# Shaping a nanobody against a UspA domain protein

The target is a UspA domain-containing protein from a Clostridiales bacterium: MNKILIPIDQSEHSMKSFEYADQLYEKYQSEITVLNVQKKVYDGDKPADEILKRAEEYFNRREIPVVLRAEKTNDIAEKILEISEKDGFDLIIMTSHGMNAGKRLRLGSVTNKVVYHVKTPILVVK

The starting binder is a nanobody of 122 residues: QVQLQESGGGLVQPGGSLTLSCAASGYDFRYHSMGWFRQAPGKENEGVAAIAALSGATTYADSVKGRFTISRDNAKDTVYLRMNSLKPEDTAIYYCASLLQGSLRRSAVAYWGQGTQVTVSS

The predicted pose of the binder on its target:
Amino acid sequence: MNKILIPIDQSEHSMKSFEYADQLYEKYQSEITVLNVQKKVYDGDKPADEILKRAEEYFNRREIPVVLRAEKTNDIAEKILEISEKDGFDLIIMTSHGMNAGKRLRLGSVTNKVVYHVKTPILVVK
Amino acid sequence: QVQLQESGGGLVQPGGSLTLSCAASGYDFRYHSMGWFRQAPGKENEGVAAIAALSGATTYADSVKGRFTISRDNAKDTVYLRMNSLKPEDTAIYYCASLLQGSLRRSAVAYWGQGTQVTVSS
Repeated sequence: MNKILIPIDQSEHSMKSFEYADQLYEKYQSEITVLNVQKKVYDGDKPADEILKRAEEYFNRREIPVVLRAEKTNDIAEKILEISEKDGFDLIIMTSHGMNAGKRLRLGSVTNKVVYHVKTPILVVK
Repeated sequence: QVQLQESGGGLVQPGGSLTLSCAASGYDFRYHSMGWFRQAPGKENEGVAAIAALSGATTYADSVKGRFTISRDNAKDTVYLRMNSLKPEDTAIYYCASLLQGSLRRSAVAYWGQGTQVTVSS
């Protein structure tokens, strides 16, 4: 397990994903990338900097190297898939819930679309 | 291509001040922690100062606390090291570095700059 991608949104569930990545880092010294993807024209979300700061603080406190990335796009799931494939990630860690997931299905719409199309191994965290 | 280019080094008398600059290109500067390292003649490379990408938290080597200040300007993709009350033992090649975490450890360095000489001489 060499390269791990962690797509996150502003929900509280992201912390569980960090904990799993932390455990994998301890065993494999994996390179960890935390990615926030937002829609270009939607302004109701927190700024990517605010969202990614939680990851920075978590991993810095534990002295774990982390790459932080922010992207804006018209199709969040497709951007996640594109990055996972083109940048050679070995594992994607996502939560089963997002900002909108708690009001609909157990899997959020982004996570569901990623799971359906992904070629990279994926860990969905509840 | 990632490039880190330092400037602002030179010769200064003890007690003087210098400000080093490091211009970054070829990557998304905003999301990378940045640091300054130095190597004095005959000594090992050591971390001097680091600044976290998003929290802005700073860390300094004990030998420079209270005298040196690291800062960053994301609009210019530039990190700075303001050095006050310079001493002869501050003489070194100073390297800008892009970091994977806000740490003074060399293992945190993703990319190194070219280095700029600072000489403090009476």

Residues are numbered sequentially along each chain, not by an antibody scheme. The site on the target comprises a helical face from Ala48 to Asn60, a loop from Glu63 to Val66, and the strand residues Val67, Leu68 and Ala70. The binder's CDR1 and CDR2 loops lie against helix and strand, while CDR3 meets the target's loop. Every structure and outcome here comes from computation, not measurement.

## CDR3 and the target's loop

The first mutant changes glutamine 101 to methionine. The binder's Gln101 rests against the target's Glu63 and hydrogen-bonds to the backbone of Ile64. Once methionine is introduced, the nanobody becomes a tighter binder in the model. Met101 gives up the hydrogen bond but lies along Glu63, Ile64 and Pro65, a partly nonpolar surface that probably suits a hydrophobic side chain. The replacement is carried forward.

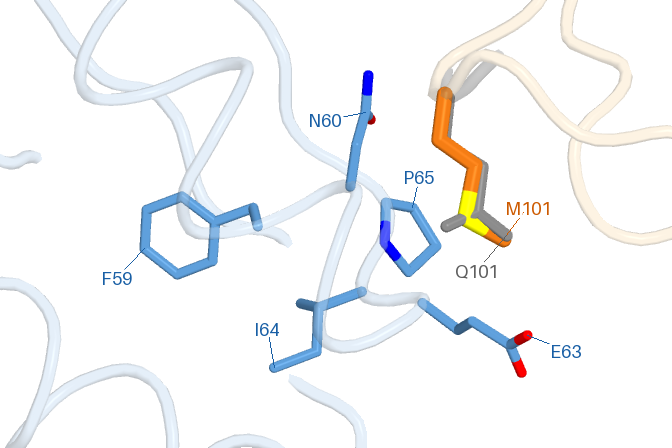
Glutamine 101 (gray) to methionine (orange), with the target's Phe59, Asn60, Glu63, Ile64 and Pro65 in blue. Throughout, dashed lines are the polar contacts of just the one model drawn; a bond that most other predictions lack is treated as absent in the text.

Next comes leucine 100 to isoleucine. Leu100 touches the target's Pro65 and forms a backbone-to-backbone hydrogen bond with Val66. The thing to know about this replacement is that it is predicted to weaken the interaction. Ile100 keeps both contacts, so they do not explain the loss, though branching nearer the backbone may fit less comfortably. Leucine stays.

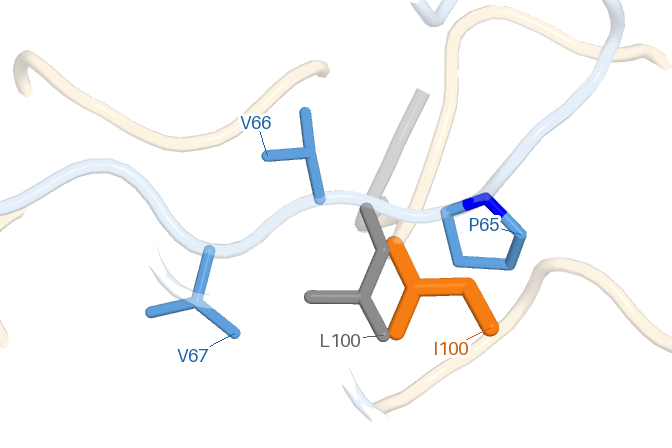
Leucine 100 to isoleucine, beside the target's Pro65, Val66 and Val67.

Another mutant takes leucine 100 to phenylalanine, at the same contact with Pro65 and Val66. With phenylalanine, the binder is expected to bind less tightly. The ring reaches Val67 as well as Pro65, but the hydrogen bond to Val66 disappears, perhaps because the extra bulk displaces the backbone. It is not kept.

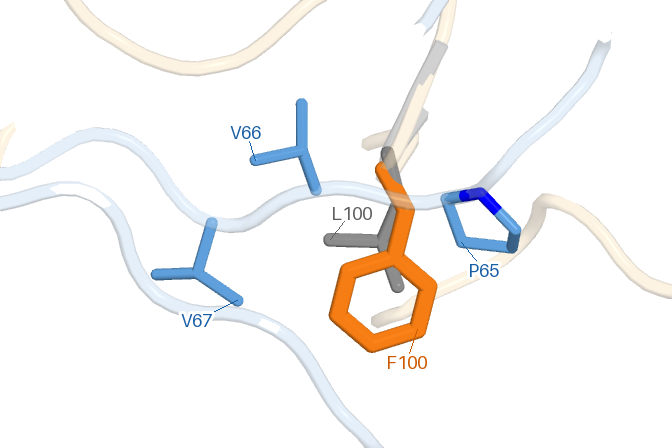
Leucine 100 to phenylalanine, beside the target's Pro65, Val66 and Val67.

Changing leucine 100 to lysine puts a charge next to Pro65 and Val66. Introducing it lowers the binder's predicted affinity. Lys100 preserves both contacts, again leaving no obvious cause. Together, these mutants suggest that leucine's particular shape matters, and it remains.

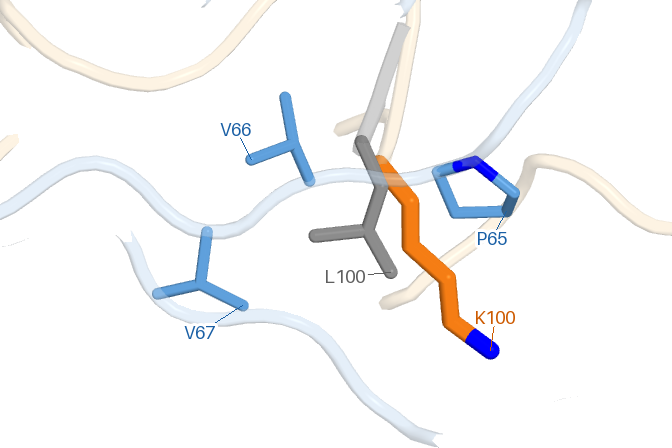
Leucine 100 to lysine, beside the target's Pro65, Val66 and Val67.

## Along the target's helix

In CDR1, arginine 30 to serine replaces a residue that leans on the target's Asp49 and forms a salt bridge with it. With serine, the binder likely ranks below the best design so far. Ser30 makes no lasting contact with the target, presumably because it is too short to reach. Arginine is retained.

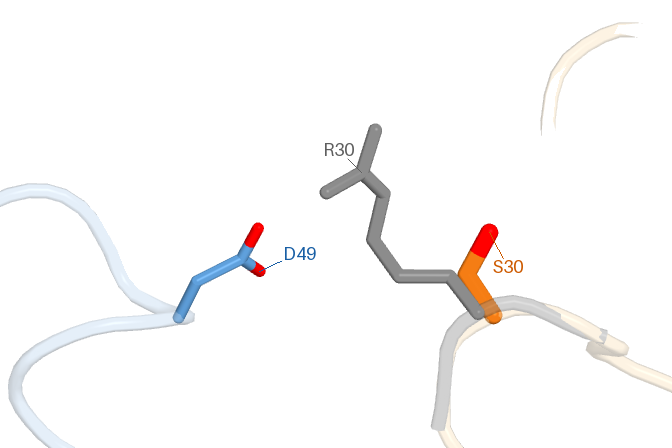
Arginine 30 to serine, near the target's Asp49.

Also in CDR1 is serine 33 to glutamine. Ser33 only grazes the target's Glu56. Given glutamine, the model would expect improved binding. Gln33 lies against Glu56 and hydrogen-bonds to Asn60. Elsewhere, the backbone of the binder's Gly102 gains a hydrogen bond to Asn60, while its Leu54 loses touch with the target's Leu68. The longer, neutral amide seems to span a gap to the helix, and it joins the design.

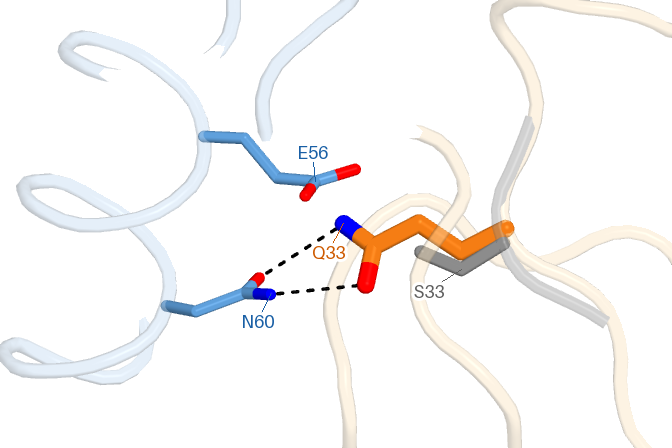
Serine 33 to glutamine, with the target's Glu56 and Asn60.

In CDR2, the next replacement is leucine 54 to asparagine. Leu54 nestles among the target's Asp49, Leu52, Lys53 and Glu56, and its backbone hydrogen-bonds to Glu56. Once asparagine is introduced, the nanobody is predicted to become a far weaker binder. The model cannot place it on the target with confidence, so there are no new contacts to read. Leu54 is probably a hydrophobic anchor, covering Leu52 and the carbon stems of its charged neighbors as a polar amide cannot. It stays.

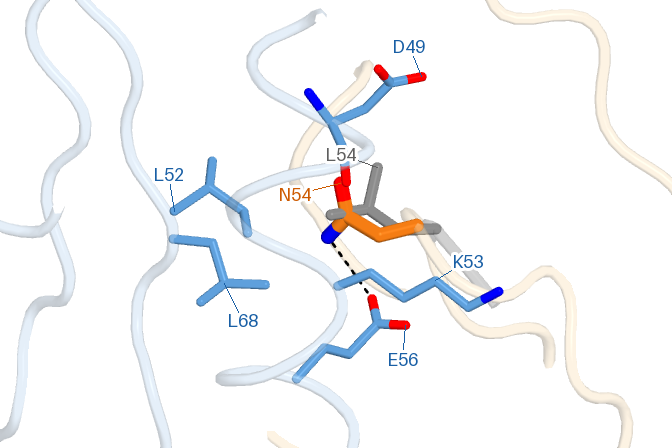
Leucine 54 to asparagine, with the target's Asp49, Leu52, Lys53, Glu56 and Leu68.

Glycine 102 to leucine adds a side chain in CDR3, where only the backbone meets the target, through its hydrogen bond to Asn60. This replacement strengthens the modelled interaction. Leu102 keeps the bond and also settles against Asn60, plausibly filling empty space and sheltering the bond from water. The best design so far now carries Gln33, Met101 and Leu102.

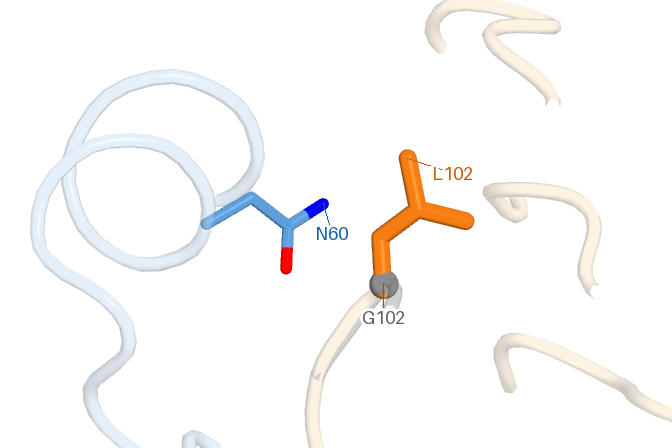
Glycine 102 to leucine, next to the target's Asn60.

## CDR1 across helix and strand

Tyrosine 31 to valine shrinks a residue that hydrogen-bonds to the target's Asp49 and covers Asp49, Leu52, Leu68 and Ala70. With valine, the binder is expected to bind about as tightly. Val31 touches only Leu68, so the tyrosine's wider reach may contribute less than it appears to. With no gain, tyrosine is kept.

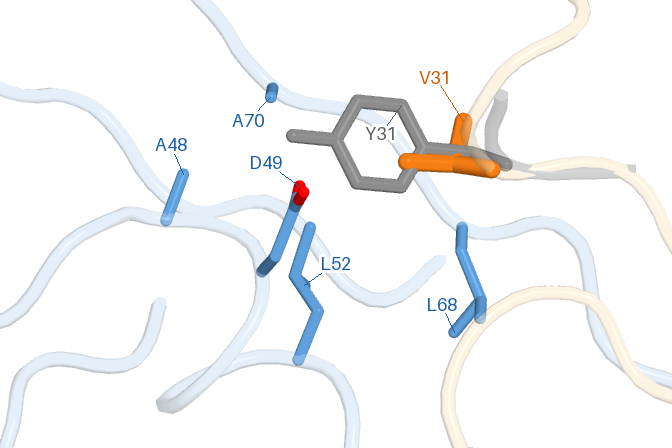
Tyrosine 31 to valine, with the target's Ala48, Asp49, Leu52, Leu68 and Ala70.

Glutamine 33 to arginine alters the side chain that rests on Glu56 and bonds to Asn60. Introducing arginine lowers the computed affinity. Arg33 keeps both interactions and adds a salt bridge to Glu56 and a hydrogen bond to the backbone of Val66. However, the binder's Ser55 loses its contact with Lys53 and a hydrogen bond to Glu56. The larger, charged residue may unsettle CDR2 enough to outweigh its own gains. Glutamine stays.

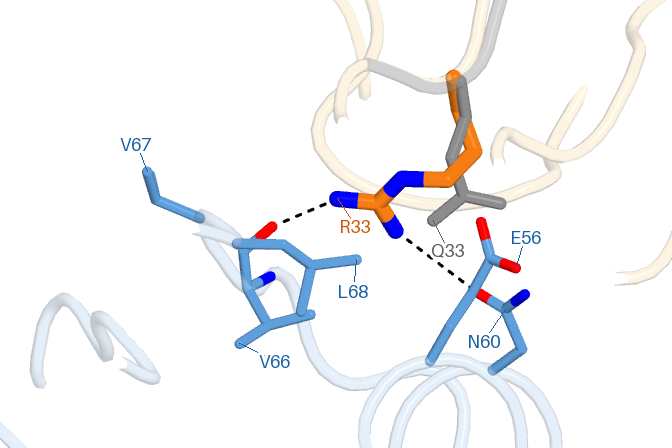
Glutamine 33 to arginine, with the target's Glu56, Asn60, Val66, Val67 and Leu68.

Glutamine 33 to serine restores the starting residue at this contact with Glu56 and Asn60, now with Leu102 present. With serine, the binder likely ranks below the best design so far. Ser33 merely brushes Glu56 and misses Asn60, and the binder's Ser55 slips away from Glu57. Glutamine's reach evidently still matters, and it is retained.

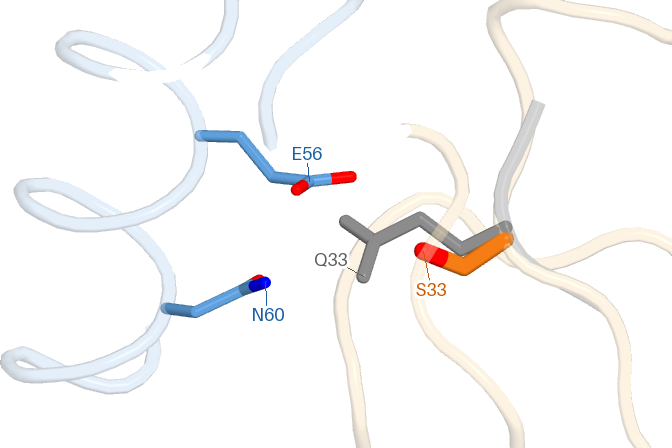
Glutamine 33 to serine, with the target's Glu56 and Asn60.

Arginine 30 to glutamine removes the charge from the binder's salt bridge with Asp49. Given this replacement, the model would expect essentially unaltered binding. Gln30 makes only glancing contact with Asp49, so the salt bridge appears dispensable. Since serine fares worse, side-chain length may count for more than charge, though the contacts do not settle this. Arg30 remains.

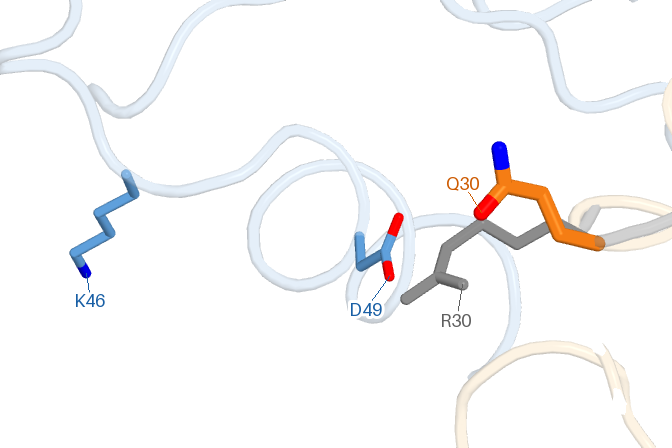
Arginine 30 to glutamine, near the target's Lys46 and Asp49.

## CDR2 beside the helix

Alanine 52 to valine enlarges a binder residue that lightly touches the target's Glu56 and Asn60. Once valine is introduced, the nanobody becomes a weaker binder in the prediction. Val52 presses against Glu56, but the binder's Gln33 loses its own contact there. The two probably compete for space, so alanine is kept.

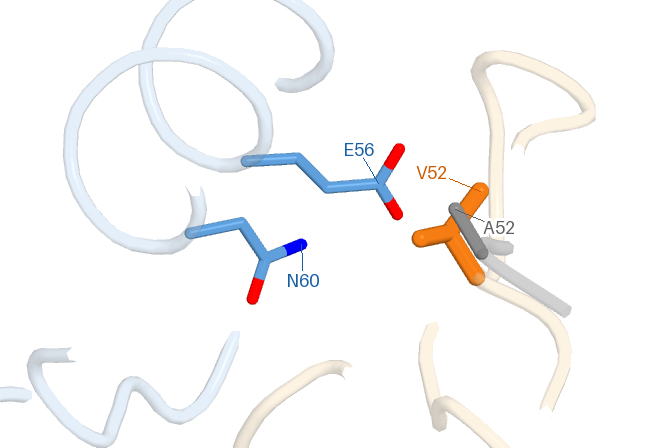
Alanine 52 to valine, with the target's Glu56 and Asn60.

Serine 55 to glutamine lengthens a residue that touches Lys53 and Glu57 and hydrogen-bonds to Glu56 through both backbone and side chain. The replacement leaves the predicted interaction much as it is. Gln55 keeps the backbone bond, lies against Glu56 and Glu57, and bonds to Asn60, while giving up Lys53 and the side-chain bond to Glu56. The exchange seems roughly even, and serine stays.

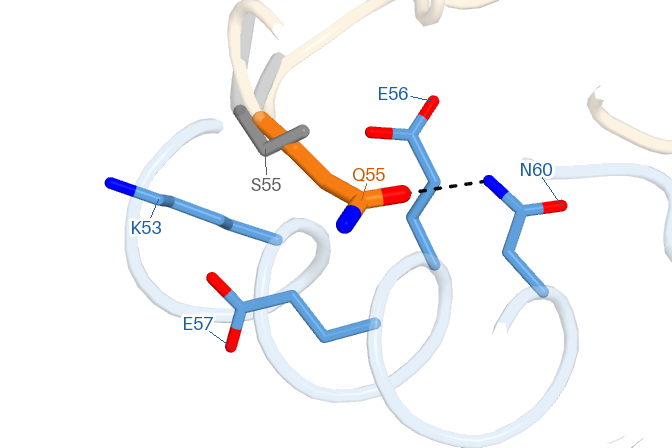
Serine 55 to glutamine, with the target's Lys53, Glu56, Glu57 and Asn60.

## The loop and strand flanks

Methionine 101 to leucine revisits the CDR3 residue lying along Glu63, Ile64 and Pro65. With leucine, the binder is expected to bind about as tightly. Leu101 trades Pro65 for Asn60, suggesting that hydrophobic coverage matters more here than exact shape. Methionine is retained.

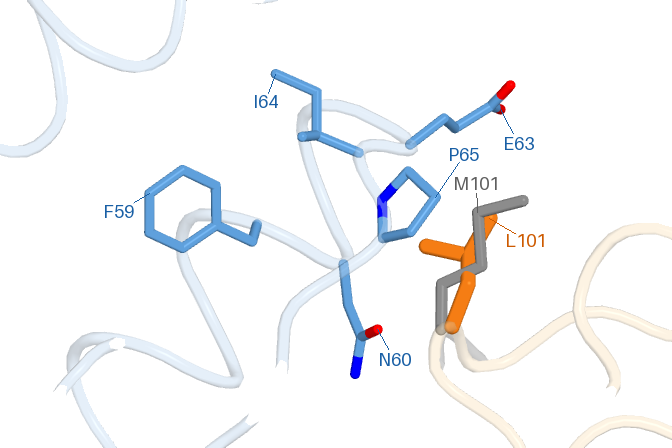
Methionine 101 to leucine, with the target's Phe59, Asn60, Glu63, Ile64 and Pro65.

Tyrosine 31 to methionine replaces the ring that bonds to Asp49 and spreads over Leu52, Leu68 and Ala70. Introducing methionine keeps the predicted affinity about level. Met31 touches just Leu52 and Leu68. As with valine, nonpolar contact with Leu68 may be enough, and tyrosine stays.

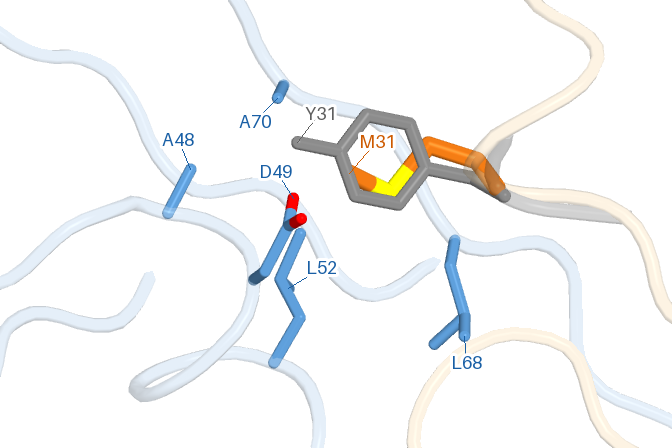
Tyrosine 31 to methionine, with the target's Ala48, Asp49, Leu52, Leu68 and Ala70.

## The whole interface

The best design overall combines serine 33 to glutamine, glutamine 101 to methionine and glycine 102 to leucine. It is predicted to bind far better than the starting nanobody, with a confidently modelled interface.

Its sequence is: QVQLQESGGGLVQPGGSLTLSCAASGYDFRYHQMGWFRQAPGKENEGVAAIAALSGATTYADSVKGRFTISRDNAKDTVYLRMNSLKPEDTAIYYCASLLMLSLRRSAVAYWGQGTQVTVSS

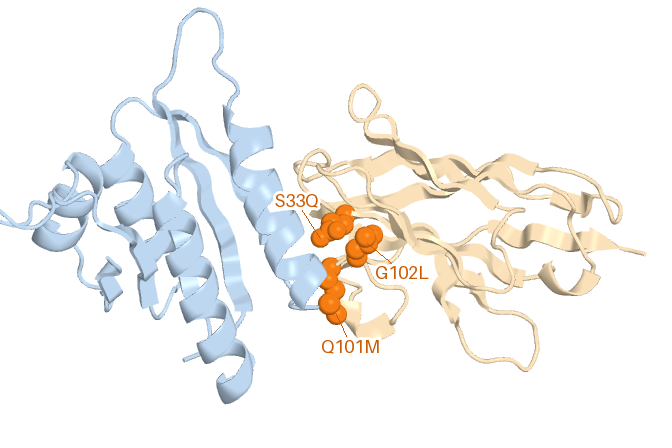
The final complex, with the target pale blue, the binder pale orange and the side chains that differ from the start as orange spheres.

Against this target, the predictions favor hydrophobic side chains on both helix and loop. The binder's Leu54 appears to anchor it beside the target's Leu52 and Lys53. In CDR3, leucine is preferred at 100 against Pro65, methionine or leucine at 101 along Glu63 and Ile64, and leucine over glycine at 102 against Asn60. Between these regions, position 33 does best with a neutral glutamine reaching Glu56 and Asn60, and position 52 with a small alanine that leaves it room.

There is more latitude elsewhere: arginine or glutamine at 30, tyrosine, valine or methionine at 31, and serine or glutamine at 55. The predictions argue most strongly against polar asparagine at 54, and also against serine at 30 or 33, isoleucine, phenylalanine or lysine at 100, and added bulk around Glu56 that costs neighboring residues their contacts, even when it brings a new salt bridge.